# Tuning a nanobody against a DUF4426 protein

The target is a DUF4426 domain-containing protein from Gammaproteobacteria.

Target sequence: MNPAPVTRKLAGVMLALVLCQFGQAEQSVEVGGYTVHYSVVPSTFLQPSVAARHNIVRANNRAVITIAARHERSMKPPSQISGSFTNLLSQKIALEFKQIVEGDARYFIAAFLYTSEEPLTFRIQLHLADGPKSVTFKQAVYAL

Starting nanobody, numbered sequentially along the chain: EVQLVESGGGLVQAGGSLRLSCVASGIDIEDQILAWYRQPPGNERDWVATIYRSSTYYADSVKGRFTVSRDNAKNTLYLQMNSLEPEDTATYYCWDLYDDIWGQGTLVTVSS

This is the structural model for those sequences.
């Protein structure tokens, strides 16, 4: 006898919720007691009011990277971050991050130009209390 | 630990061919972004070629003459260099982009 239909419905809903929650583009890396959440999306995925508030141009050739570092033990968030990405042609592009505080949420955002859906290799430096820590991740702009 | 070791360099006459190898250990190269760079004497390190999965990319100066490839079973990256010119004289390095790891290099000298 096949399992109840409820199990299949829940699996389908969980997949759709992951897709709809932007969690597909959100991944994480652990470093220095922090969980670093990152998301790389086209700038056109930003709500127009959010993009305007932060002076981000929404355009087909522009993307944003969003970084949020969460602390396991409520230690102070990073004071700043810096970083770059490298494409498959070995071109290295510096990222200009700015910090955004909305209520209790703290995150960093950088906009950048892109031309393809091929993966970019991001190197991010976190300026933590016990010194700089690096995270590296591979992400394409349309990685869904 | 991740290590990359280049080999296959040497002296070759212009118009000749060489194949360079880069053996990786401590990683599986199958899904890695791997590249060849070269450093001509007295100059900066220049990008030569990149391979990622089935895609290959080349600097304009080597297109049509060089071919990057890999053998996942041997965990080895290759650079086939044909129609060599004296300007191809350099120390050649392999690079693992994600891990930011370089090999020690292998010298190629192309005589006229």
């Amino acid at each position: 006898m096949n399992p109840a239909p409820v199990t299949r419905k829940l699996a389908g809903v969980m997949l759709a919720l992951v897709l709809c929650q932007f969690g597909q583009a959100e991944q994480s890396v652990e470093v220095g007691g922090y969980t670093v959440h990152y998301s790389v999306v086209p700038s056109t995925f930003l709500q127009p009011s959010v993009a305007a508030r932060h002076n981000i141009v929404r355009a087909n050739n522009r993307a944003v990277i969003t970084i949020a570092a969460r602390h396991e033990r409520s230690m102070k968030p990073p004071s700043q971050i810096s970083g770059s990405f490298t494409n498959l042609l070995s071109q290295k592009i510096a990222l200009e991050f700015k910090q955004i505080v909305e209520g209790d949420a703290r995150y960093f955002i950088a906009a950048f130009l892109y031309t393809s859906e091929e993966p970019l290799t991001f190197r991010i430096q976190l300026h933590l209390a016990d010194g700089p820590k690096s995270v590296t991740f591979k992400q394409a702009v349309y990685a869904l | 630990e991740v290590q990359l070791v280049e080999s296959g360099g040497g002296l070759v006459q212009a118009g000749g061919s060489l194949r360079l190898s880069c053996v990786a250990s401590g990683i599986d190269i199958e899904d890695q972004i791997l590249a060849w760079y070269r450093q001509p004497p007295g100059n900066e390190r220049d990008w030569v070629a990149t391979i990622y999965r089935s895609s290959t990319y080349y600097a304009d100066s080597v297109k049509g003459r060089f071919t990057v490839s890999r053998d996942n079973a041997k965990n080895t990256l290759y650079l086939q260099m044909n129609s060599l010119e004296p300007e191809d004289t350099a120390t050649y390095y392999c690079w693992d982009l994600y891990d930011d790891i370089w090999g020690q290099g292998t010298l190629v000298t192309v005589s006229s």

All structures and binding outcomes here come from computational prediction, not measurement.

## 1. L to Y at position 97

Changing L to Y at position 97, in the binder's CDR3 loop, is computed to be highly unfavorable. The starting leucine rests against target T86 and T121, while its backbone hydrogen-bonds to R123. The variant cannot be placed reliably, so crowding by the larger ring is only a possible explanation.

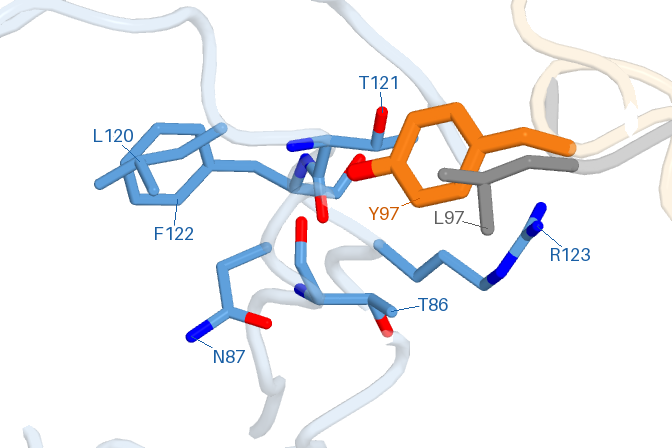
L to Y at position 97, overlaid on the earlier pose, with the old side chain gray, the new one orange and target residues, including T86, T121 and R123, blue. Here and below, any dashes link polar atoms that lie close in one sampled model; the text follows the consensus of the predictions, so the two can differ.

## 2. Y to R at position 52

With Y to R at position 52, in CDR2, the nanobody is predicted to bind far more weakly. The tyrosine lies against target L88 and P119, both nonpolar. No dependable binding geometry emerges for arginine, whose charged, flexible side chain probably suits that surface poorly.

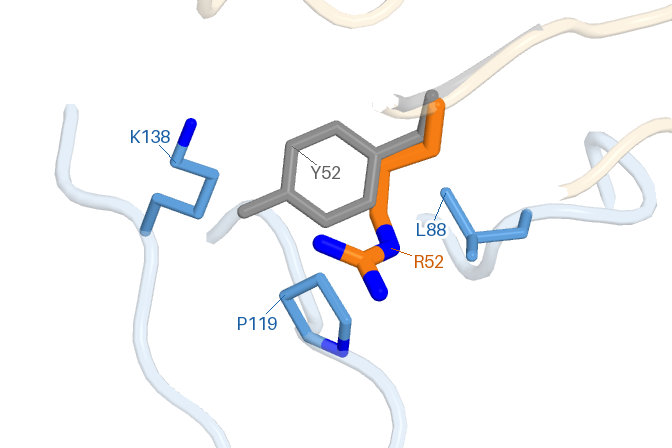
Y to R at position 52, overlaid on the earlier pose beside target L88, P119 and K138.

## 3. L to R at position 97

The mutation L to R at position 97 greatly underperforms the starting design in silico. The complex is too uncertain to show what replaces leucine's contacts with target T86, T121 and R123. Arginine may be too long, and it would bring positive charge close to that of R123.

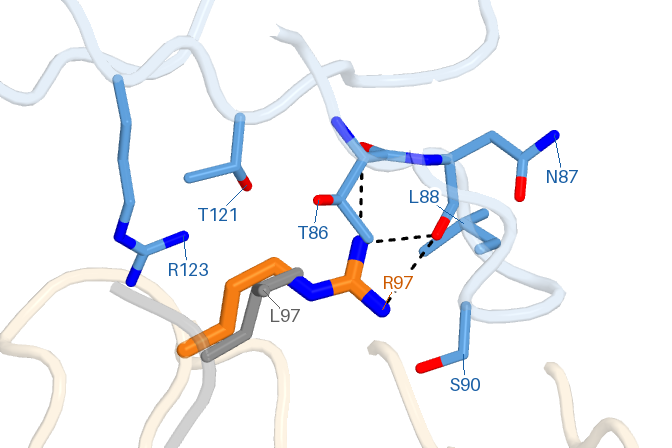
L to R at position 97, with target T86, S90, T121 and R123.

## 4. L to Q at position 97

A variant with L to Q at position 97 is predicted to bind more tightly and becomes the best design so far. Glutamine preserves the packing against target T86 and T121 and the backbone hydrogen bond to R123. It also adds hydrogen bonds to T121 and the backbone of N87. Its neutral amide likely satisfies polar groups on these strands that leucine can only cover.

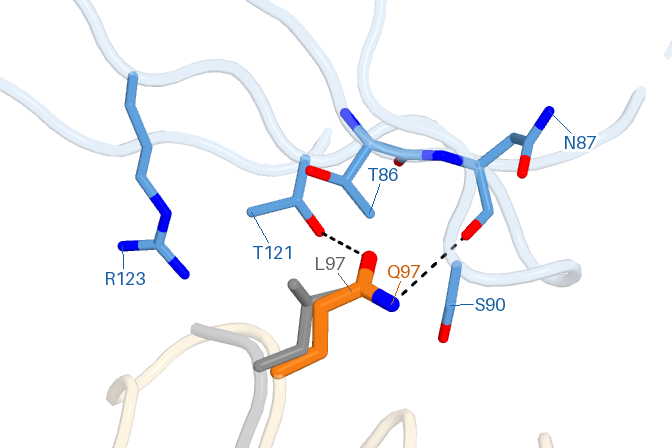
L to Q at position 97, among target T86, N87, T121 and R123.

## 5. Q to S at position 97

Against the new Q97 design, Q to S at position 97 is computed to be strongly unfavorable. No trustworthy pose results. Serine is polar too, but may be too short to span target T86, N87 and T121 as glutamine does.

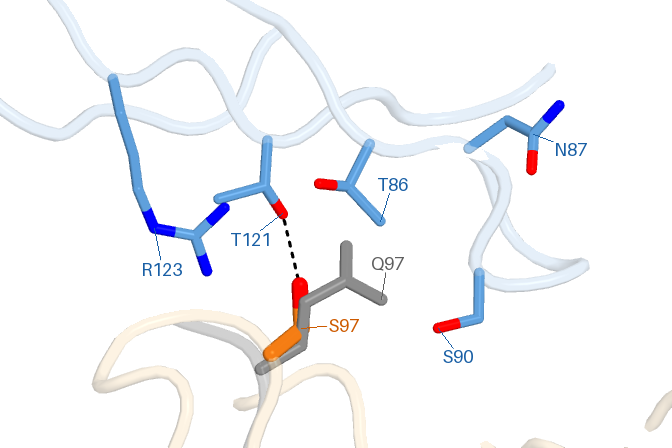
Q to S at position 97, near target T86, N87 and T121.

## 6. Y to T at position 98

Next door in CDR3, Y to T at position 98 underperforms in silico. Tyrosine lies along target T136, F137 and K138, hydrogen-bonds to the T136 backbone, and bonds through its own backbone to R123. Threonine only grazes T121, T136 and K138.

Binder D100 gains a salt bridge with target R123, while binder Q97 loses its bond to target N87. The new charge pair apparently cannot offset the losses.

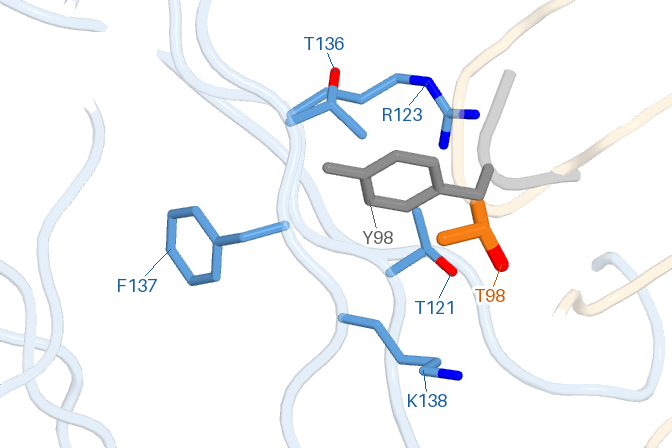
Y to T at position 98, with target R123, T136, F137 and K138.

## 7. Y to Q at position 98

Predicted binding is essentially unchanged by Y to Q at position 98, so the best design so far keeps Y98. Of tyrosine's contacts, glutamine retains only packing against target K138, and binder Q97 again loses its bond to target N87. The contacts do not explain why this costs so little.

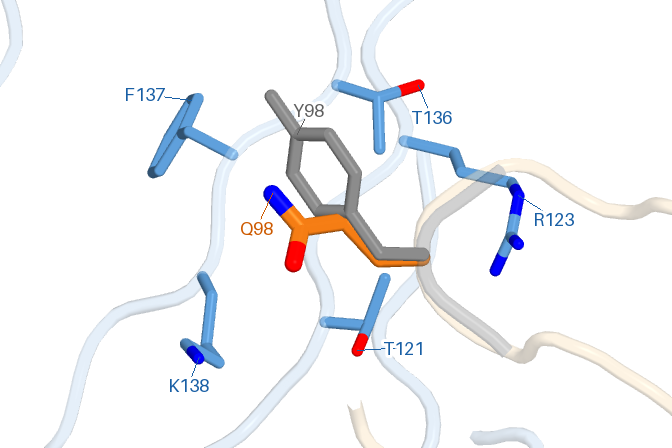
Y to Q at position 98, beside target T136, F137 and K138.

## 8. Y to L at position 52

Swapping Y to L at position 52 is computed to be very unfavorable and leaves the binding mode unresolved. Leucine is nonpolar, like target L88 and P119, so hydrophobicity alone seems insufficient. The reach and flat face of tyrosine's ring may be what counts.

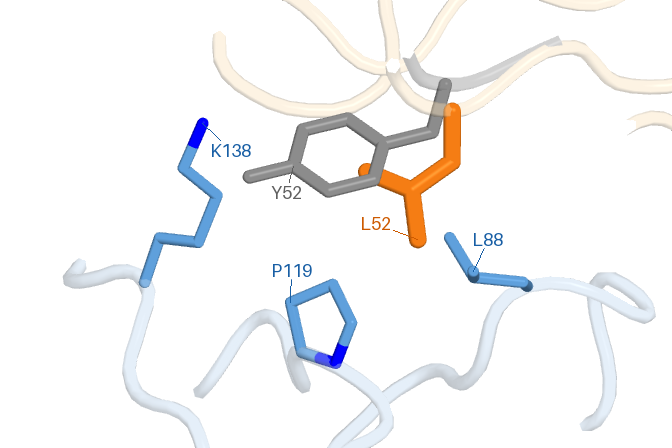
Y to L at position 52, overlaid on the earlier pose near target L88 and P119.

## 9. Y to R at position 52

Now combined with Q97, Y to R at position 52 is predicted to bind much more weakly than the best design so far. Again the nanobody has no reliable placement. Glutamine's extra hydrogen bonds apparently cannot compensate for removing the ring from target L88 and P119.

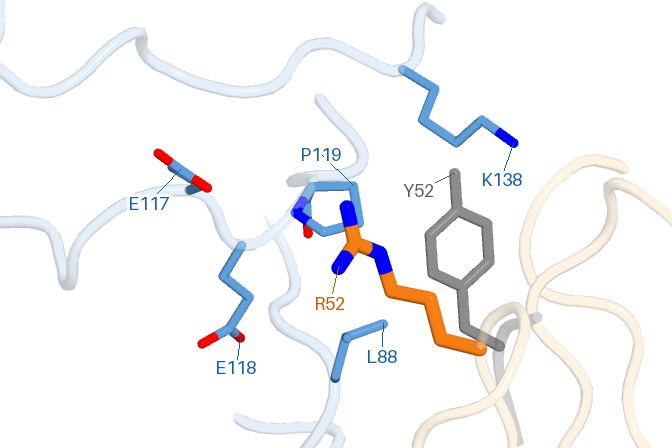
Y to R at position 52, overlaid on the earlier pose with target L88, E118 and P119.

## 10. Y to L at position 98

The variant with Y to L at position 98 outperforms in silico, so the best design so far now carries both Q97 and L98. Leucine keeps the backbone hydrogen bond to target R123 and the packing against T136 and F137. It gives up the K138 contact and the bond to the T136 backbone.

Those losses do not explain a gain. Perhaps a compact hydrophobic side chain fits more comfortably against T136 and F137, where neither threonine nor glutamine packs well.

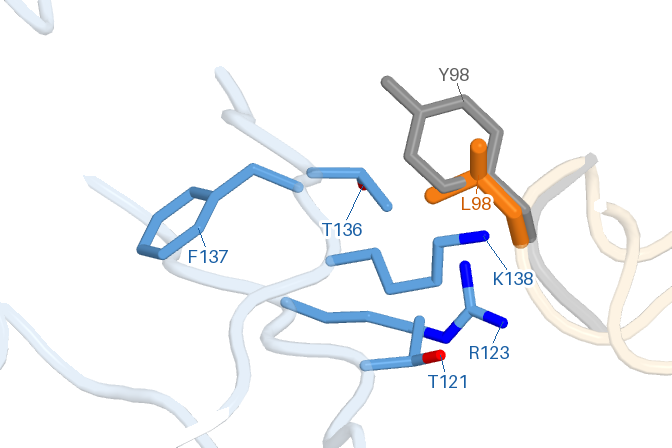
Y to L at position 98, with target R123, T136 and F137.

## 11. Q to G at position 97

Much weaker binding is predicted for Q to G at position 97, and no clear pose emerges. Glycine has no side chain to engage target T86, N87 or T121, and it may also make CDR3 more flexible.

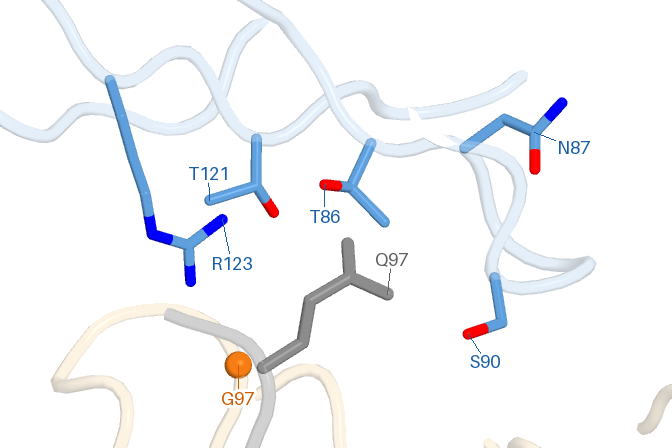
Q to G at position 97, near target T86, N87 and T121.

## 12. Y to W at position 57

In CDR2, Y to W at position 57 underperforms by a wide margin in silico. Tyrosine touches both L88 and L89 in a target loop, whereas tryptophan keeps only L88. The bulkier double ring may be unable to settle against both leucines.

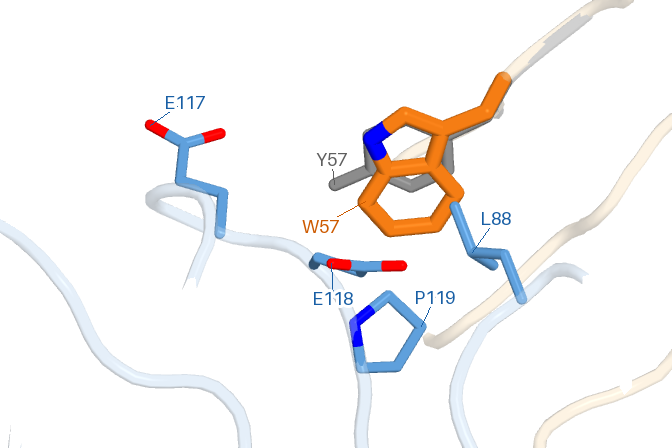
Y to W at position 57, with the old binder overlaid on the new pose near target L88, E118 and P119.

## 13. Q to S at position 97

With L98 present, Q to S at position 97 is computed to be unfavorable. Serine keeps the hydrogen bonds to target T121 and R123 but loses the N87 bond and the packing on both threonines, consistent with insufficient reach.

The effects extend across the binder. Y37 no longer packs against target S90, Y52 loses target L88, and L98 loses its backbone bond to target R123. Glutamine may therefore help seat the whole interface.

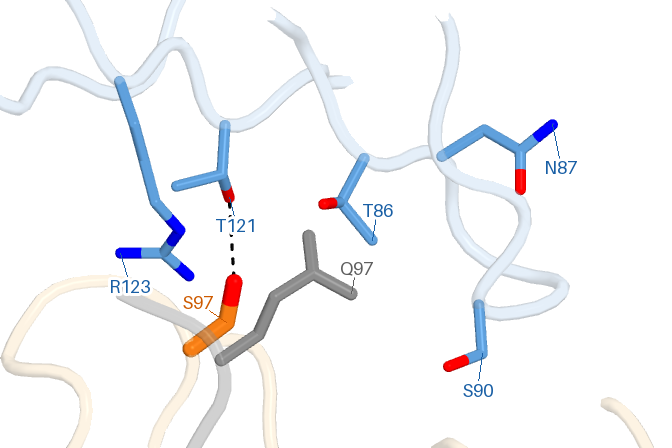
Q to S at position 97, among target N87, S90, T121 and R123.

## 14. Q to R at position 97

The nanobody with Q to R at position 97 is predicted to bind far more weakly. Arginine hydrogen-bonds to target S90 and the N87 backbone and still touches T121, but loses the T86 contact and the bonds to T121 and R123.

Binder I33 and Y37 also lose packing against target P119 and S90, respectively, and binder L98 loses its bond to R123. Accommodating the long, charged side chain probably disturbs the surrounding fit.

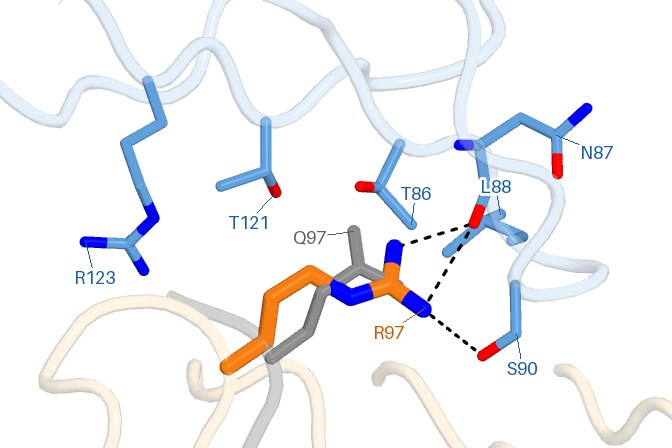
Q to R at position 97, with target N87, S90, T121 and R123.

## 15. I to E at position 33

In CDR1, I to E at position 33 is computed to be highly unfavorable. Isoleucine nestles against target L88, P119 and K138, while the variant has no convincing pose. Burying a negative charge beside leucine and proline likely costs more than the nearby lysine could repay.

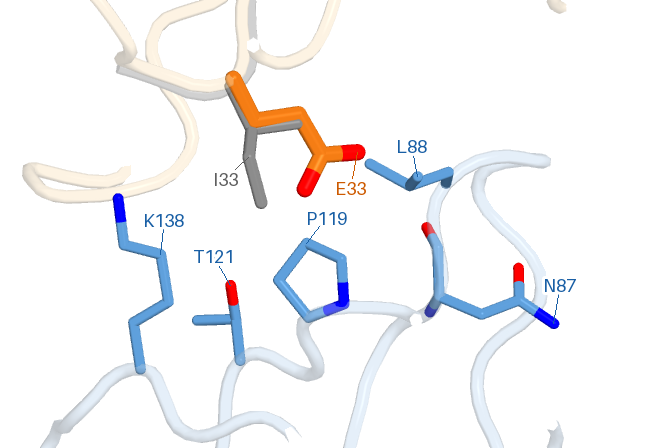
I to E at position 33, overlaid on the earlier pose beside target L88, P119 and K138.

## 16. Y to F at position 57

The mutation Y to F at position 57 is about neutral in silico, and Y57 stays. Phenylalanine maintains contact with target L88 and L89, suggesting that the ring does the work and the hydroxyl adds little.

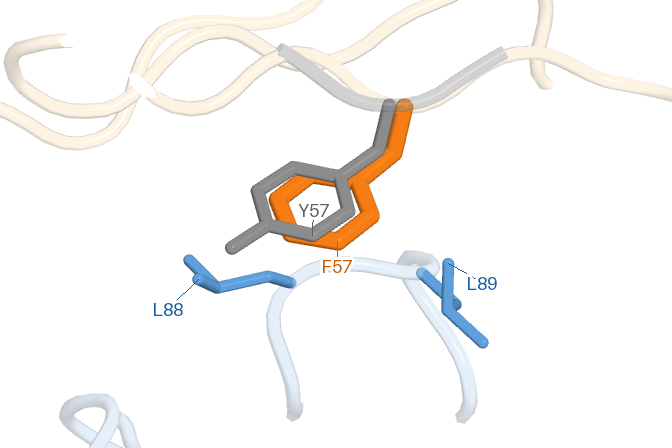
Y to F at position 57, beside target L88 and L89.

## 17. I to W at position 33

Weaker binding is predicted for I to W at position 33. The nanobody adopts a different pose: instead of meeting target L88, P119 and K138, tryptophan contacts Q80, I81, S82, Q125, L126, H127 and P132, with a hydrogen bond to S82. The large ring may not fit the original site, and its contacts elsewhere bring no net benefit.

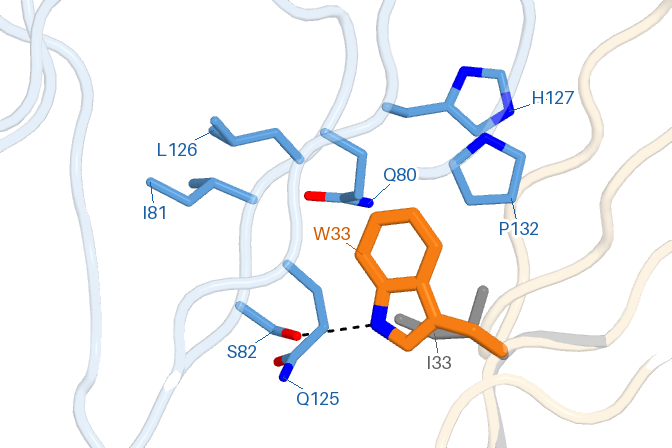
I to W at position 33, with the old binder overlaid on the new pose near target Q80, S82, H127 and P132.

## What this target wants from a binder

The best design overall is variant 10, combining L to Q at position 97 with Y to L at position 98. It far outperforms the start in silico, although confidence in its modelled interface is moderate.

Final sequence: EVQLVESGGGLVQAGGSLRLSCVASGIDIEDQILAWYRQPPGNERDWVATIYRSSTYYADSVKGRFTVSRDNAKNTLYLQMNSLEPEDTATYYCWDQLDDIWGQGTLVTVSS

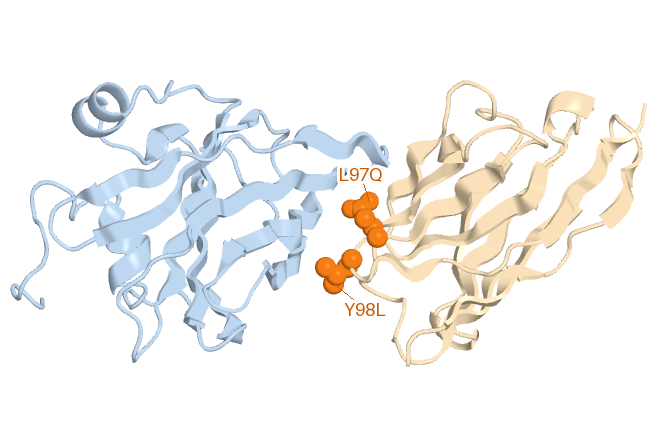
The final complex, with the target pale blue, the binder pale orange and the mutated side chains Q97 and L98 as orange spheres.

The predictions favor nonpolar cover for target L88, L89 and P119. On the binder, that means isoleucine at position 33, tyrosine at 52 and a single aromatic ring, tyrosine or phenylalanine, at 57. Several binder residues, untested by mutation, complete the modelled interface: W47 lies against target L89 and S90, D100 touches R123, and Y37, T50 and D31 hydrogen-bond to S90, L88 and K138, respectively.

Along the target's strands, the predictions favor two different chemistries side by side. Binder position 97 does best with glutamine, neutral and long enough to pack against target T86 while bonding to N87 and T121. Position 98 does best with leucine against target T136 and F137. Both use their backbones to hold target R123.

The predictions argue against glutamate or tryptophan at binder position 33, arginine or leucine at 52, tryptophan at 57 and threonine at 98. At 97, they disfavor side chains that are very small, bulky or positively charged.